Substitutions in an antibody Fv modelled against a DUF861 protein

The binder covers an acid-rich surface of a DUF861 domain-containing protein from the Terrabacteria group, where strands bearing hydrophobic side chains run beside loops dotted with glutamate and aspartate. All structures and binding outcomes described here come from computation, and none has been measured.

Target sequence: MEAVFSNVDRLFGQLEPDPDRPEDIDVGDPEMFVGSLTEGAIESGVWTCSVGGWPETDYAVNEVMVMVAGRLRITNEDGSVHELSAGDMFFLPKGWAGRWDVLEDMKKIYFIVE

Starting Fv: VH: QVQLQESGAELVRPGASVKLSCKASGYFFLIHFLNWVKQRPGQGLEWIGNIQPHKDRTNYNQKFKDKATLTVDKSSNTAYIQLSSPTSEDSAVYYCTRLGGPFDYWGQGTTLTVSA VL: DIQLTQSPALMSASPGEKVTMTCSASSSVYSVYWYQQKPRSSPKPWIYLTSNLESGVPARFSGSGSGTSYSLTISSMEAEDAATYYCQQRTYYPLTFGGGTKLELK

This is the structural model for those sequences.
Amino acid sequence: MEAVFSNVDRLFGQLEPDPDRPEDIDVGDPEMFVGSLTEGAIESGVWTCSVGGWPETDYAVNEVMVMVAGRLRITNEDGSVHELSAGDMFFLPKGWAGRWDVLEDMKKIYFIVE
Amino acid sequence: QVQLQESGAELVRPGASVKLSCKASGYFFLIHFLNWVKQRPGQGLEWIGNIQPHKDRTNYNQKFKDKATLTVDKSSNTAYIQLSSPTSEDSAVYYCTRLGGPFDYWGQGTTLTVSA
Amino acid sequence: DIQLTQSPALMSASPGEKVTMTCSASSSVYSVYWYQQKPRSSPKPWIYLTSNLESGVPARFSGSGSGTSYSLTISSMEAEDAATYYCQQRTYYPLTFGGGTKLELK
């Protein structure tokens, strides 16, 4: 196993369509792309999403994210709302339920841990 | 190390349903689509379909919709393809694959022979 | 369904020759992926996202293209490059492969 090096510009230049698009999108018709850096003990990379929204009912992983561009609204089950933009970090735990609403085309860096 | 370990070669009679397996290790099984690909002797590659284990989400090539059923066992990180009513046209090598840009992985393939 | 047409179906090259093979899509795709397959072996990932070499792939290989027209090039043929090469698209379901180009050592 060797160290892996890259940068966000390179990863955002090597995107492919995200096959894991939510089936229950109820706002817009967002396009989603992923650029992977690592997998193993941690999976990491970059992701982009155009304007749209969908519910989440059982988040599959523990995911830490950093907003690079755009605007995102996260609504928790209890109705509390958090808007995120470049520089903001957030964490969604496995089992989380709520909503994603992408308000402006967004980019994020992600880190997934079991 | 990512590994996709497929079940051993199978010899079956026409019409006898068969189930091939693919055990995954070394990556987060629940969140990645696992694909199945068919290759008949001396022929090219055909995509059968895929499954995402977390929600059992499936996509099928319409050509195989009535032939193949994809399932997973989340507790053992194992994917399955079941072939209904096999004929000689189903004799092929079946690969399980994980496709993801720089992280593409292929199993070793399972040879299925459907006897006359 | 996106049809990928690979040309030529069969070709041969002497050591040191430049090799170019093509993959033509029936309508525009985001990118293609290339596989090398030798007899009695599973397909081996070779080039991803049109032009990025998989780990361990010799630098003499390259990929290029966009839209409906893609190619794989070997700058200088070596004996170990004799194989069948497949292209694949992942833009639209069903995922599809080209029919393959068999490259033989002359």
């Amino acid at each position: 196993m060797e160290a892996v090096f890259s940068n966000v510009d390179r990863l955002f230049g090597q995107l492919e369509p995200d096959p894991d698009r939510p089936e229950d999108i109820d706002v817009g018709d967002p396009e989603m792309f992923v650029g992977s850096l690592t997998e193993g003990a941690i999976e990491s990379g970059v992701w982009t999403c155009s304007v749209g929204g969908w519910p989440e009912t059982d988040y599959a992983v523990n995911e830490v994210m950093v907003m690079v561009a755009g605007r995102l609204r996260i609504t928790n089950e209890d109705g509390s709302v958090h808007e995120l933009s470049a520089g903001d970090m957030f964490f969604l735990p496995k089992g989380w339920a709520g909503r994603w609403d992408v308000l402006e085309d967004m980019k994020k860096i992600y880190f997934i841990v079991e | 190390q990512v590994q996709l370990q497929e079940s051993g070669a199978e010899l079956v009679r026409p019409g006898a349903s068969v189930k091939l397996s693919c055990k995954a290790s070394g990556y987060f099984f629940l969140i990645h689509f696992l694909n199945w690909v068919k290759q008949r002797p001396g022929q090219g590659l055909e995509w059968i379909g895929n499954i995402q284990p977390h929600k059992d989400r499936t996509n099928y090539n319409q050509k195989f919709k009535d032939k193949a059923t994809l399932t997973v066992d989340k507790s053992s990180n194992t994917a399955y393809i079941q072939l209904s009513s096999p004929t000689s046209e189903d004799s092929a090598v079946y690969y399980c694959t994980r496709l993801g840009g720089p992280f593409d992985y292929w199993g070793q393939g399972t040879t299925l022979t459907v006897s006359a | 369904d996106i049809q990928l047409t690979q040309s030529p179906a069969l070709m041969s090259a002497s050591p040191g020759e430049k090799v170019t093979m093509t993959c033509s899509a029936s309508s525009s795709v985001y990118s293609v992926y290339w596989y090398q397959q030798k007899p009695r072996s599973s397909p081996k990932p070779w080039i991803y996202l049109t032009s990025n070499l998989e780990s361990g792939v010799p630098a003499r290989f390259s990929g290029s293209g966009s839209g409906t027209s893609y190619s794989l090039t070997i700058s200088s043929m070596e004996a170990e490059d004799a194989a069948t090469y497949y292209c694949q698209q992942r833009t639209y379901y069903p995922l599809t492969f080209g029919g393959g180009t068999k490259l033989e050592l002359k």

Binder residues carry the prefix H: (heavy chain) or L: (light chain), and target residues have none. Numbering is sequential along each chain. Each mutant is built on, and compared with, the incumbent, the best design up to that point.

H:G101E places an acid in CDR-H3, where the glycine backbone hydrogen-bonds to E16. Relative to the starting design, it is likely to be highly detrimental to binding, and no reliable pose emerges. The site may lack room for a side chain, and a carboxylate beside E16 could add repulsion.

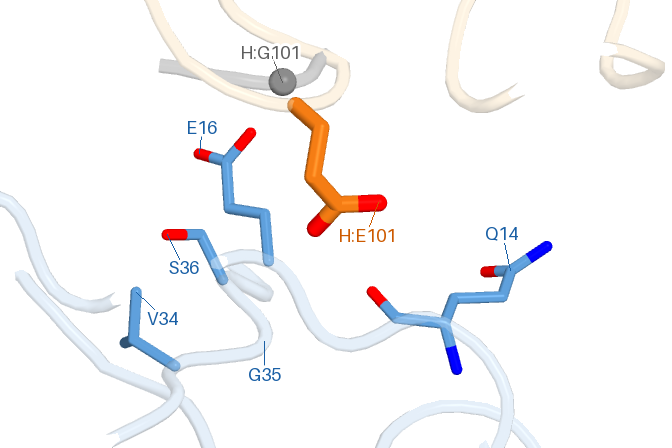
H:G101E near E16, V34 and S36, with the old residue gray, the new one orange and the target blue. Dashes in these pictures mark polar contacts in a single prediction; the discussion ignores those that don't recur across predictions.

L:T91S trims a CDR-L3 threonine that has no consistent contact with the target. Predicted binding goes up, and this mutant becomes the incumbent. The serine only grazes P17, while H:F28 loses its backbone hydrogen bond to E43, and L:Y30 and L:L49 lose their contacts with L15. These changes do not explain the gain.

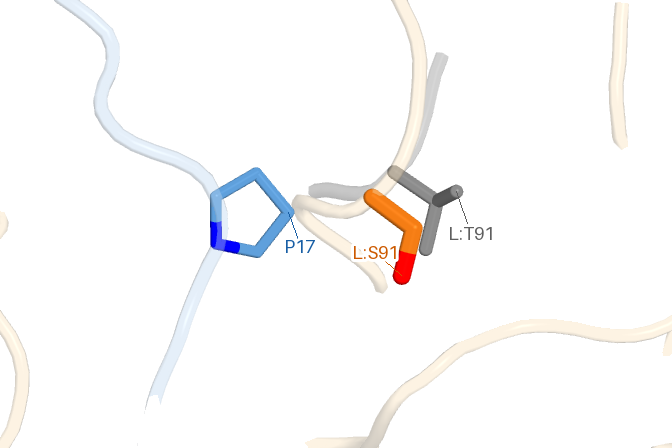
L:T91S beside P17.

L:Y30N replaces the CDR-L1 tyrosine that rests against P17 and F33. It is likely a major setback. Asparagine leaves F33 and scarcely reaches P17, although H:Q52 gains packing on D20 and L:R90 a salt bridge to E16. The proline and phenylalanine probably need a ring against them, which a small amide cannot supply.

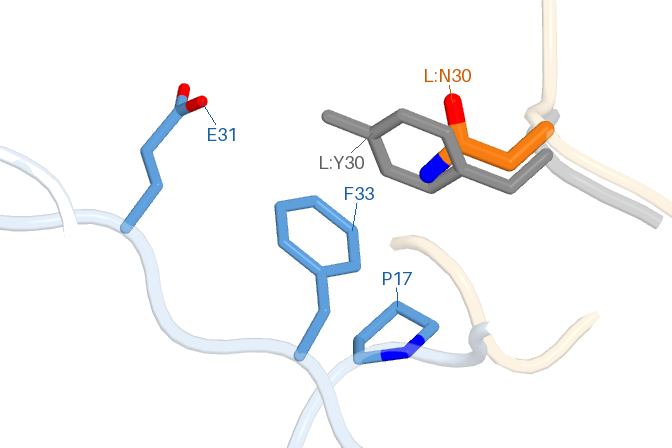
L:Y30N with P17, E31 and F33.

H:I31P alters the CDR-H1 residue that packs on V61. The prediction is that it badly hurts binding. Proline still touches V61, so the contacts offer little explanation; its ring may constrain the loop or fit the site less well than isoleucine.

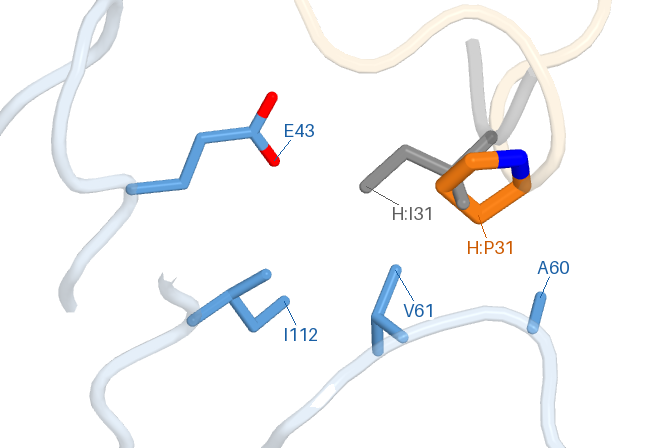
H:I31P among E43, A60, V61 and I112.

H:R57H+H:G100E changes a CDR-H2 arginine that forms salt bridges with D20 and E23 and hydrogen-bonds to the R21 backbone, along with a CDR-H3 glycine that brushes E16. The pair is likely neutral for binding and is not retained. Histidine packs against E23 and hydrogen-bonds to it, and the glutamate remains marginal to E16. The salt bridges thus look dispensable, unless the two substitutions offset each other.

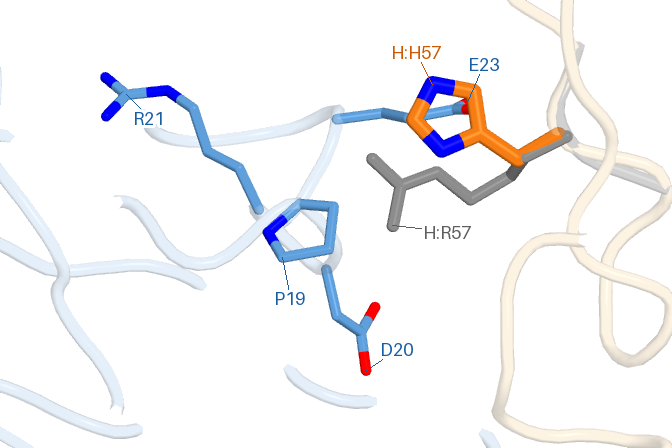
H:R57H with P19, D20, R21 and E23.

H:F28D exchanges the CDR-H1 ring that lies across E43, I112, V113 and E114 for an acid. Predicted binding falls steeply, and the Fv has no dependable placement. Aspartate presumably leaves the hydrophobic patch uncovered while bringing negative charge toward E43 and E114.

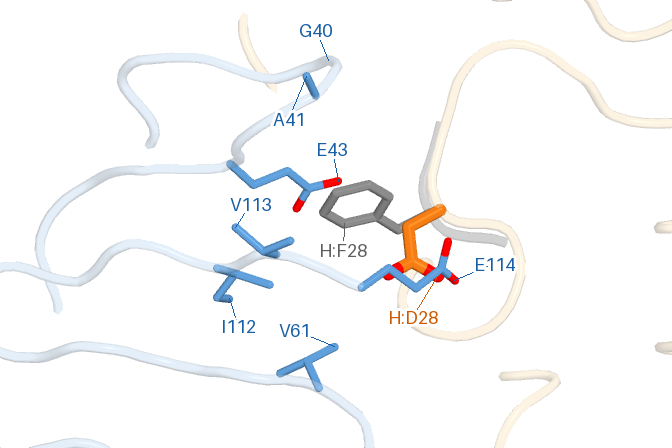
H:F28D, laid onto the earlier design's pose, near E43, I112, V113 and E114.

H:I31L swaps the isoleucine against V61 for its isomer. This is likely a severe setback, with no trustworthy pose. Since proline also fares poorly, the site seems to need more than hydrophobicity, perhaps the β-branched shape of isoleucine.

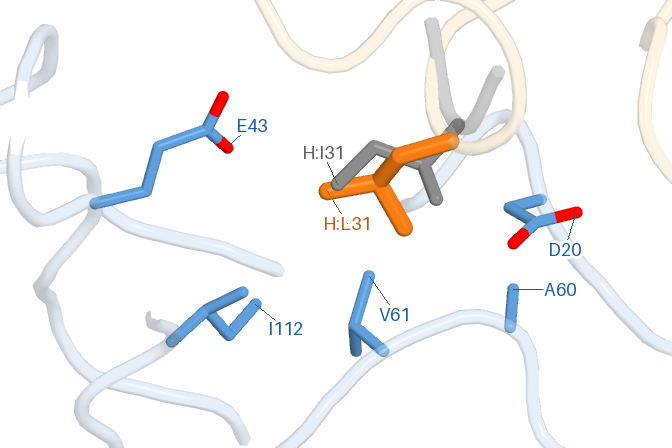
H:I31L with D20, E43, A60, V61 and I112.

H:F33D replaces the CDR-H1 phenylalanine that packs on P19. It is expected to hurt binding. The aspartate sits close to the like-charged D20, and H:R57 loses its salt bridge to E23. Giving up a ring-on-proline contact while introducing repulsion plausibly accounts for the decline.

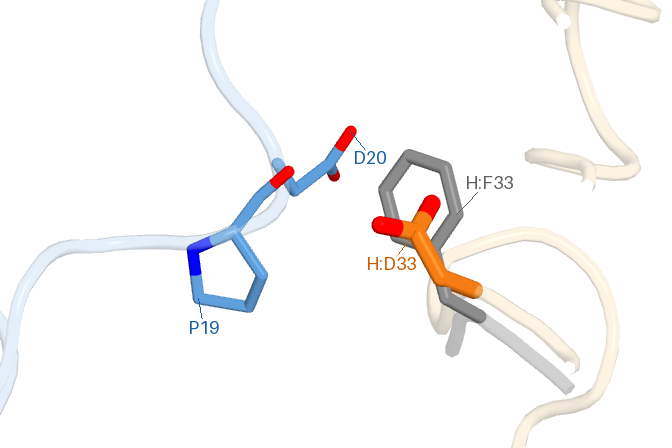
H:F33D beside P19 and D20.

H:F28K+L:Y30W changes both the ring over E43, I112, V113 and E114 and the ring against P17 and F33. Together they are likely to be strongly detrimental to binding. Both new side chains keep those neighbors, and lysine adds a hydrogen bond to the G40 backbone. A flexible, charged lysine may cover I112 and V113 poorly, or tryptophan may be too bulky, but their effects cannot be separated.

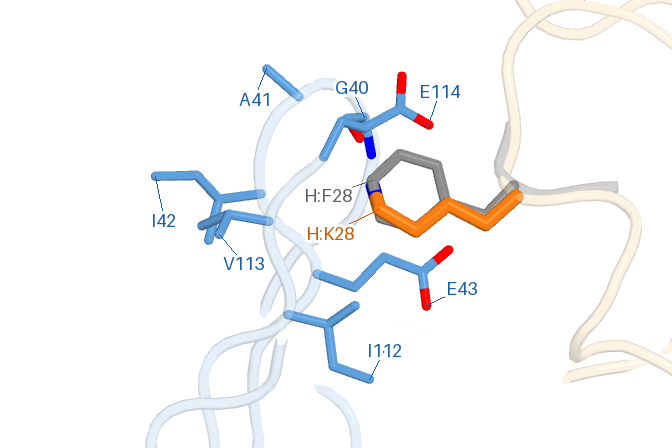
H:F28K near G40, E43, I112, V113 and E114.

H:H32Y enlarges a CDR-H1 histidine that packs on E43 and hydrogen-bonds to it. Computed binding drops sharply, and the complex cannot be placed with confidence. Tyrosine can also donate a hydrogen bond, but its greater length probably puts the donor in the wrong place or crowds the site.

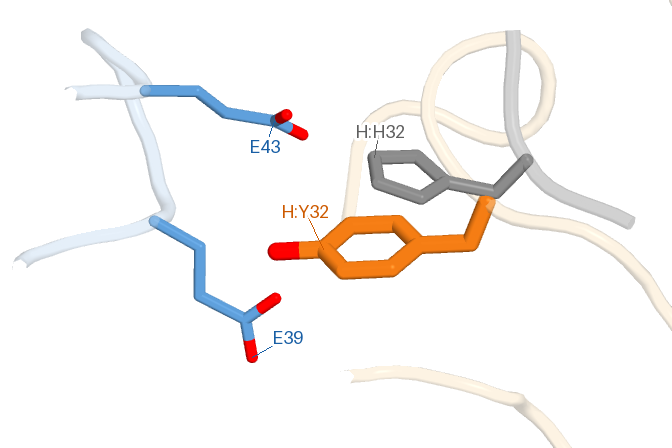
H:H32Y, laid onto the earlier design's pose, with E39 and E43.

H:G100R puts a long, basic side chain on the CDR-H3 glycine that only skims E16. It is likely a large improvement and is carried forward. Arginine packs on V34 and hydrogen-bonds to S36 and Y110, while new salt bridges join H:R98 to E43 and L:R90 to E16. It appears to fill unused space and reach polar groups on the strands, which the earlier glutamate does not engage. Its charge may also suit the acidic surroundings.

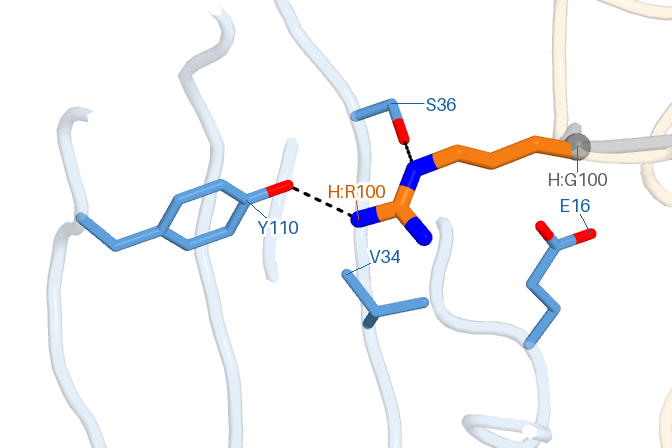
H:G100R with E16, V34, S36 and Y110.

H:F29Y+H:G101R alters a CDR-H1 phenylalanine at the fringe of E114 and the glycine whose backbone binds E16. The combination is predicted to hurt binding greatly. Tyrosine stays peripheral, whereas H:R101 packs on E16 and makes backbone hydrogen bonds to E16 and S36. H:R100 gives up V34 and S36 and pairs with E43, which H:R98 releases. With the earlier glutamate result, this suggests that a long side chain of either charge disturbs the loop at H:101, though H:F29Y may contribute.

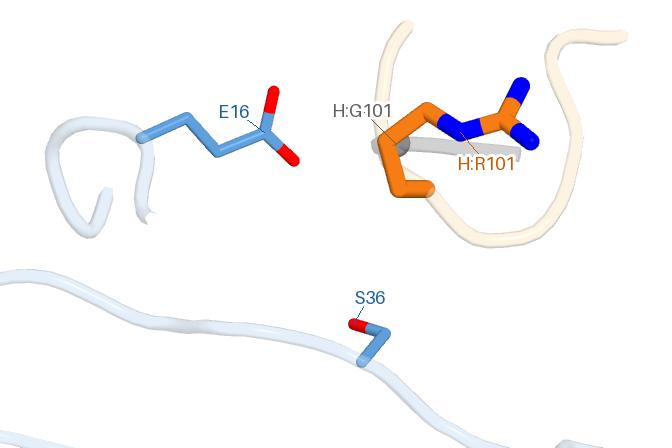
H:G101R beside E16 and S36.

H:Y105L+L:Y30H replaces the CDR-H3 tyrosine that packs on and hydrogen-bonds to E39, and the tyrosine against P17 and F33. The pair is likely neutral for binding, so the incumbent stands. Leucine makes no steady contact, but histidine keeps both P17 and F33, consistent with a modest-sized ring sufficing there. Elsewhere H:V2 reaches E39, H:F28 reaches A41, and H:R100 trades V34 and Y110 for the T38 backbone, so gains may balance losses.

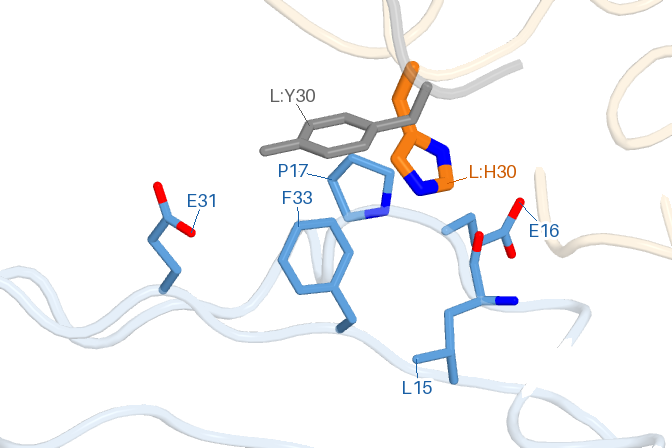
L:Y30H with L15, P17, E31 and F33.

H:Y105R changes that same tyrosine against E39 on its own. Predicted binding stays about level, and the substitution is not kept. Arginine forms a salt bridge with E39, while H:R98 loses its bridge to E43 and H:F33 its packing on D20. Taken with the leucine mutant, this suggests a tolerant position that contributes little.

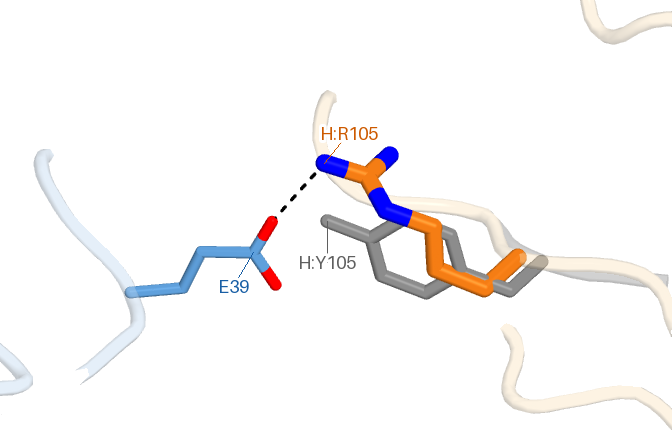
H:Y105R beside E39.

L:Y33N+L:L49F changes a CDR-L1 tyrosine hydrogen-bonded to E16 and a CDR-L2 leucine that packs on Q14 and E16. It is likely a setback. Asparagine has no stable contact, while phenylalanine keeps the leucine's partners and adds L15. H:R100 moves from V34 toward T38 and E39, and H:H54 loses its packing on D58. The missing hydrogen bond to E16 is a plausible cause, but crowding by phenylalanine cannot be excluded.

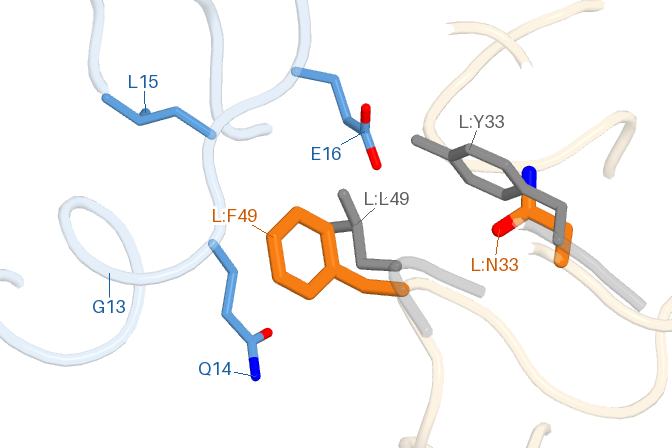
L:Y33N+L:L49F with G13, Q14, L15 and E16.

H:D104N+L:E54Q converts acids in CDR-H3 and CDR-L2 to amides, at positions with no steady target contact. The pair is predicted to help binding and becomes the incumbent. Neither amide engages the target, and the H:H54–D58 packing, H:R98–E43 salt bridge and H:R100–V34 packing are lost, so direct contacts do not account for the gain. Removing negative charge may ease long-range repulsion from the acidic target, though neither substitution can be credited alone.

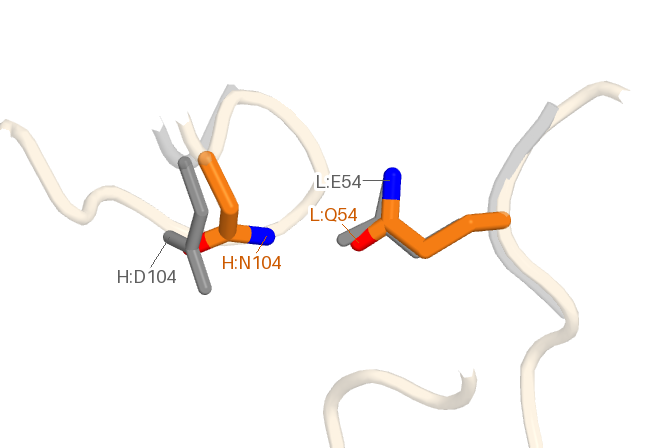
H:D104N+L:E54Q, with no target residue close enough to be drawn.

The best design overall carries H:G100R+H:D104N+L:E54Q+L:T91S. It has a confidently modelled interface and is predicted to bind far better than the starting Fv.

Final Fv: VH: QVQLQESGAELVRPGASVKLSCKASGYFFLIHFLNWVKQRPGQGLEWIGNIQPHKDRTNYNQKFKDKATLTVDKSSNTAYIQLSSPTSEDSAVYYCTRLRGPFNYWGQGTTLTVSA VL: DIQLTQSPALMSASPGEKVTMTCSASSSVYSVYWYQQKPRSSPKPWIYLTSNLQSGVPARFSGSGSGTSYSLTISSMEAEDAATYYCQQRSYYPLTFGGGTKLELK

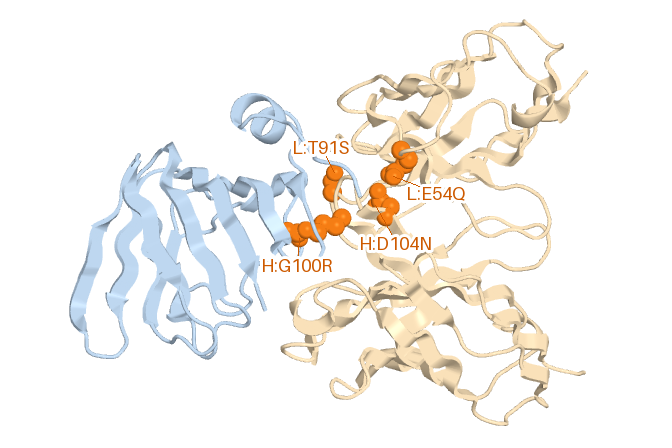
The final complex, with the target pale blue, the binder pale orange and the side chains that differ from the start as orange spheres.

Against this target, the predictions favor close-fitting side chains on the hydrophobic patches: phenylalanine at H:28 over I112 and V113, isoleucine at H:31 against V61, phenylalanine at H:33 on P19, and tyrosine or perhaps histidine at L:30 against P17 and F33. They also favor histidine at H:32 for E43, glycine at H:101 and probably tyrosine at L:33 for E16, and arginine at H:100 reaching S36 and Y110, which gives the largest predicted gain. Serine is preferred to threonine at L:91 for unclear reasons. H:105, and possibly H:57, tolerate change, while H:F103 on S36 through E39 and H:R98 on E39 remain in the interface but are untested.

The predictions disfavor acids at H:28, H:33 and H:101, a small amide at L:30, tyrosine at H:32, and even a conservative leucine at H:31. Reducing negative charge outside the contact area appears helpful, but positive charge is no general remedy, as the mutants carrying lysine at H:28 or arginine at H:101 both fare poorly.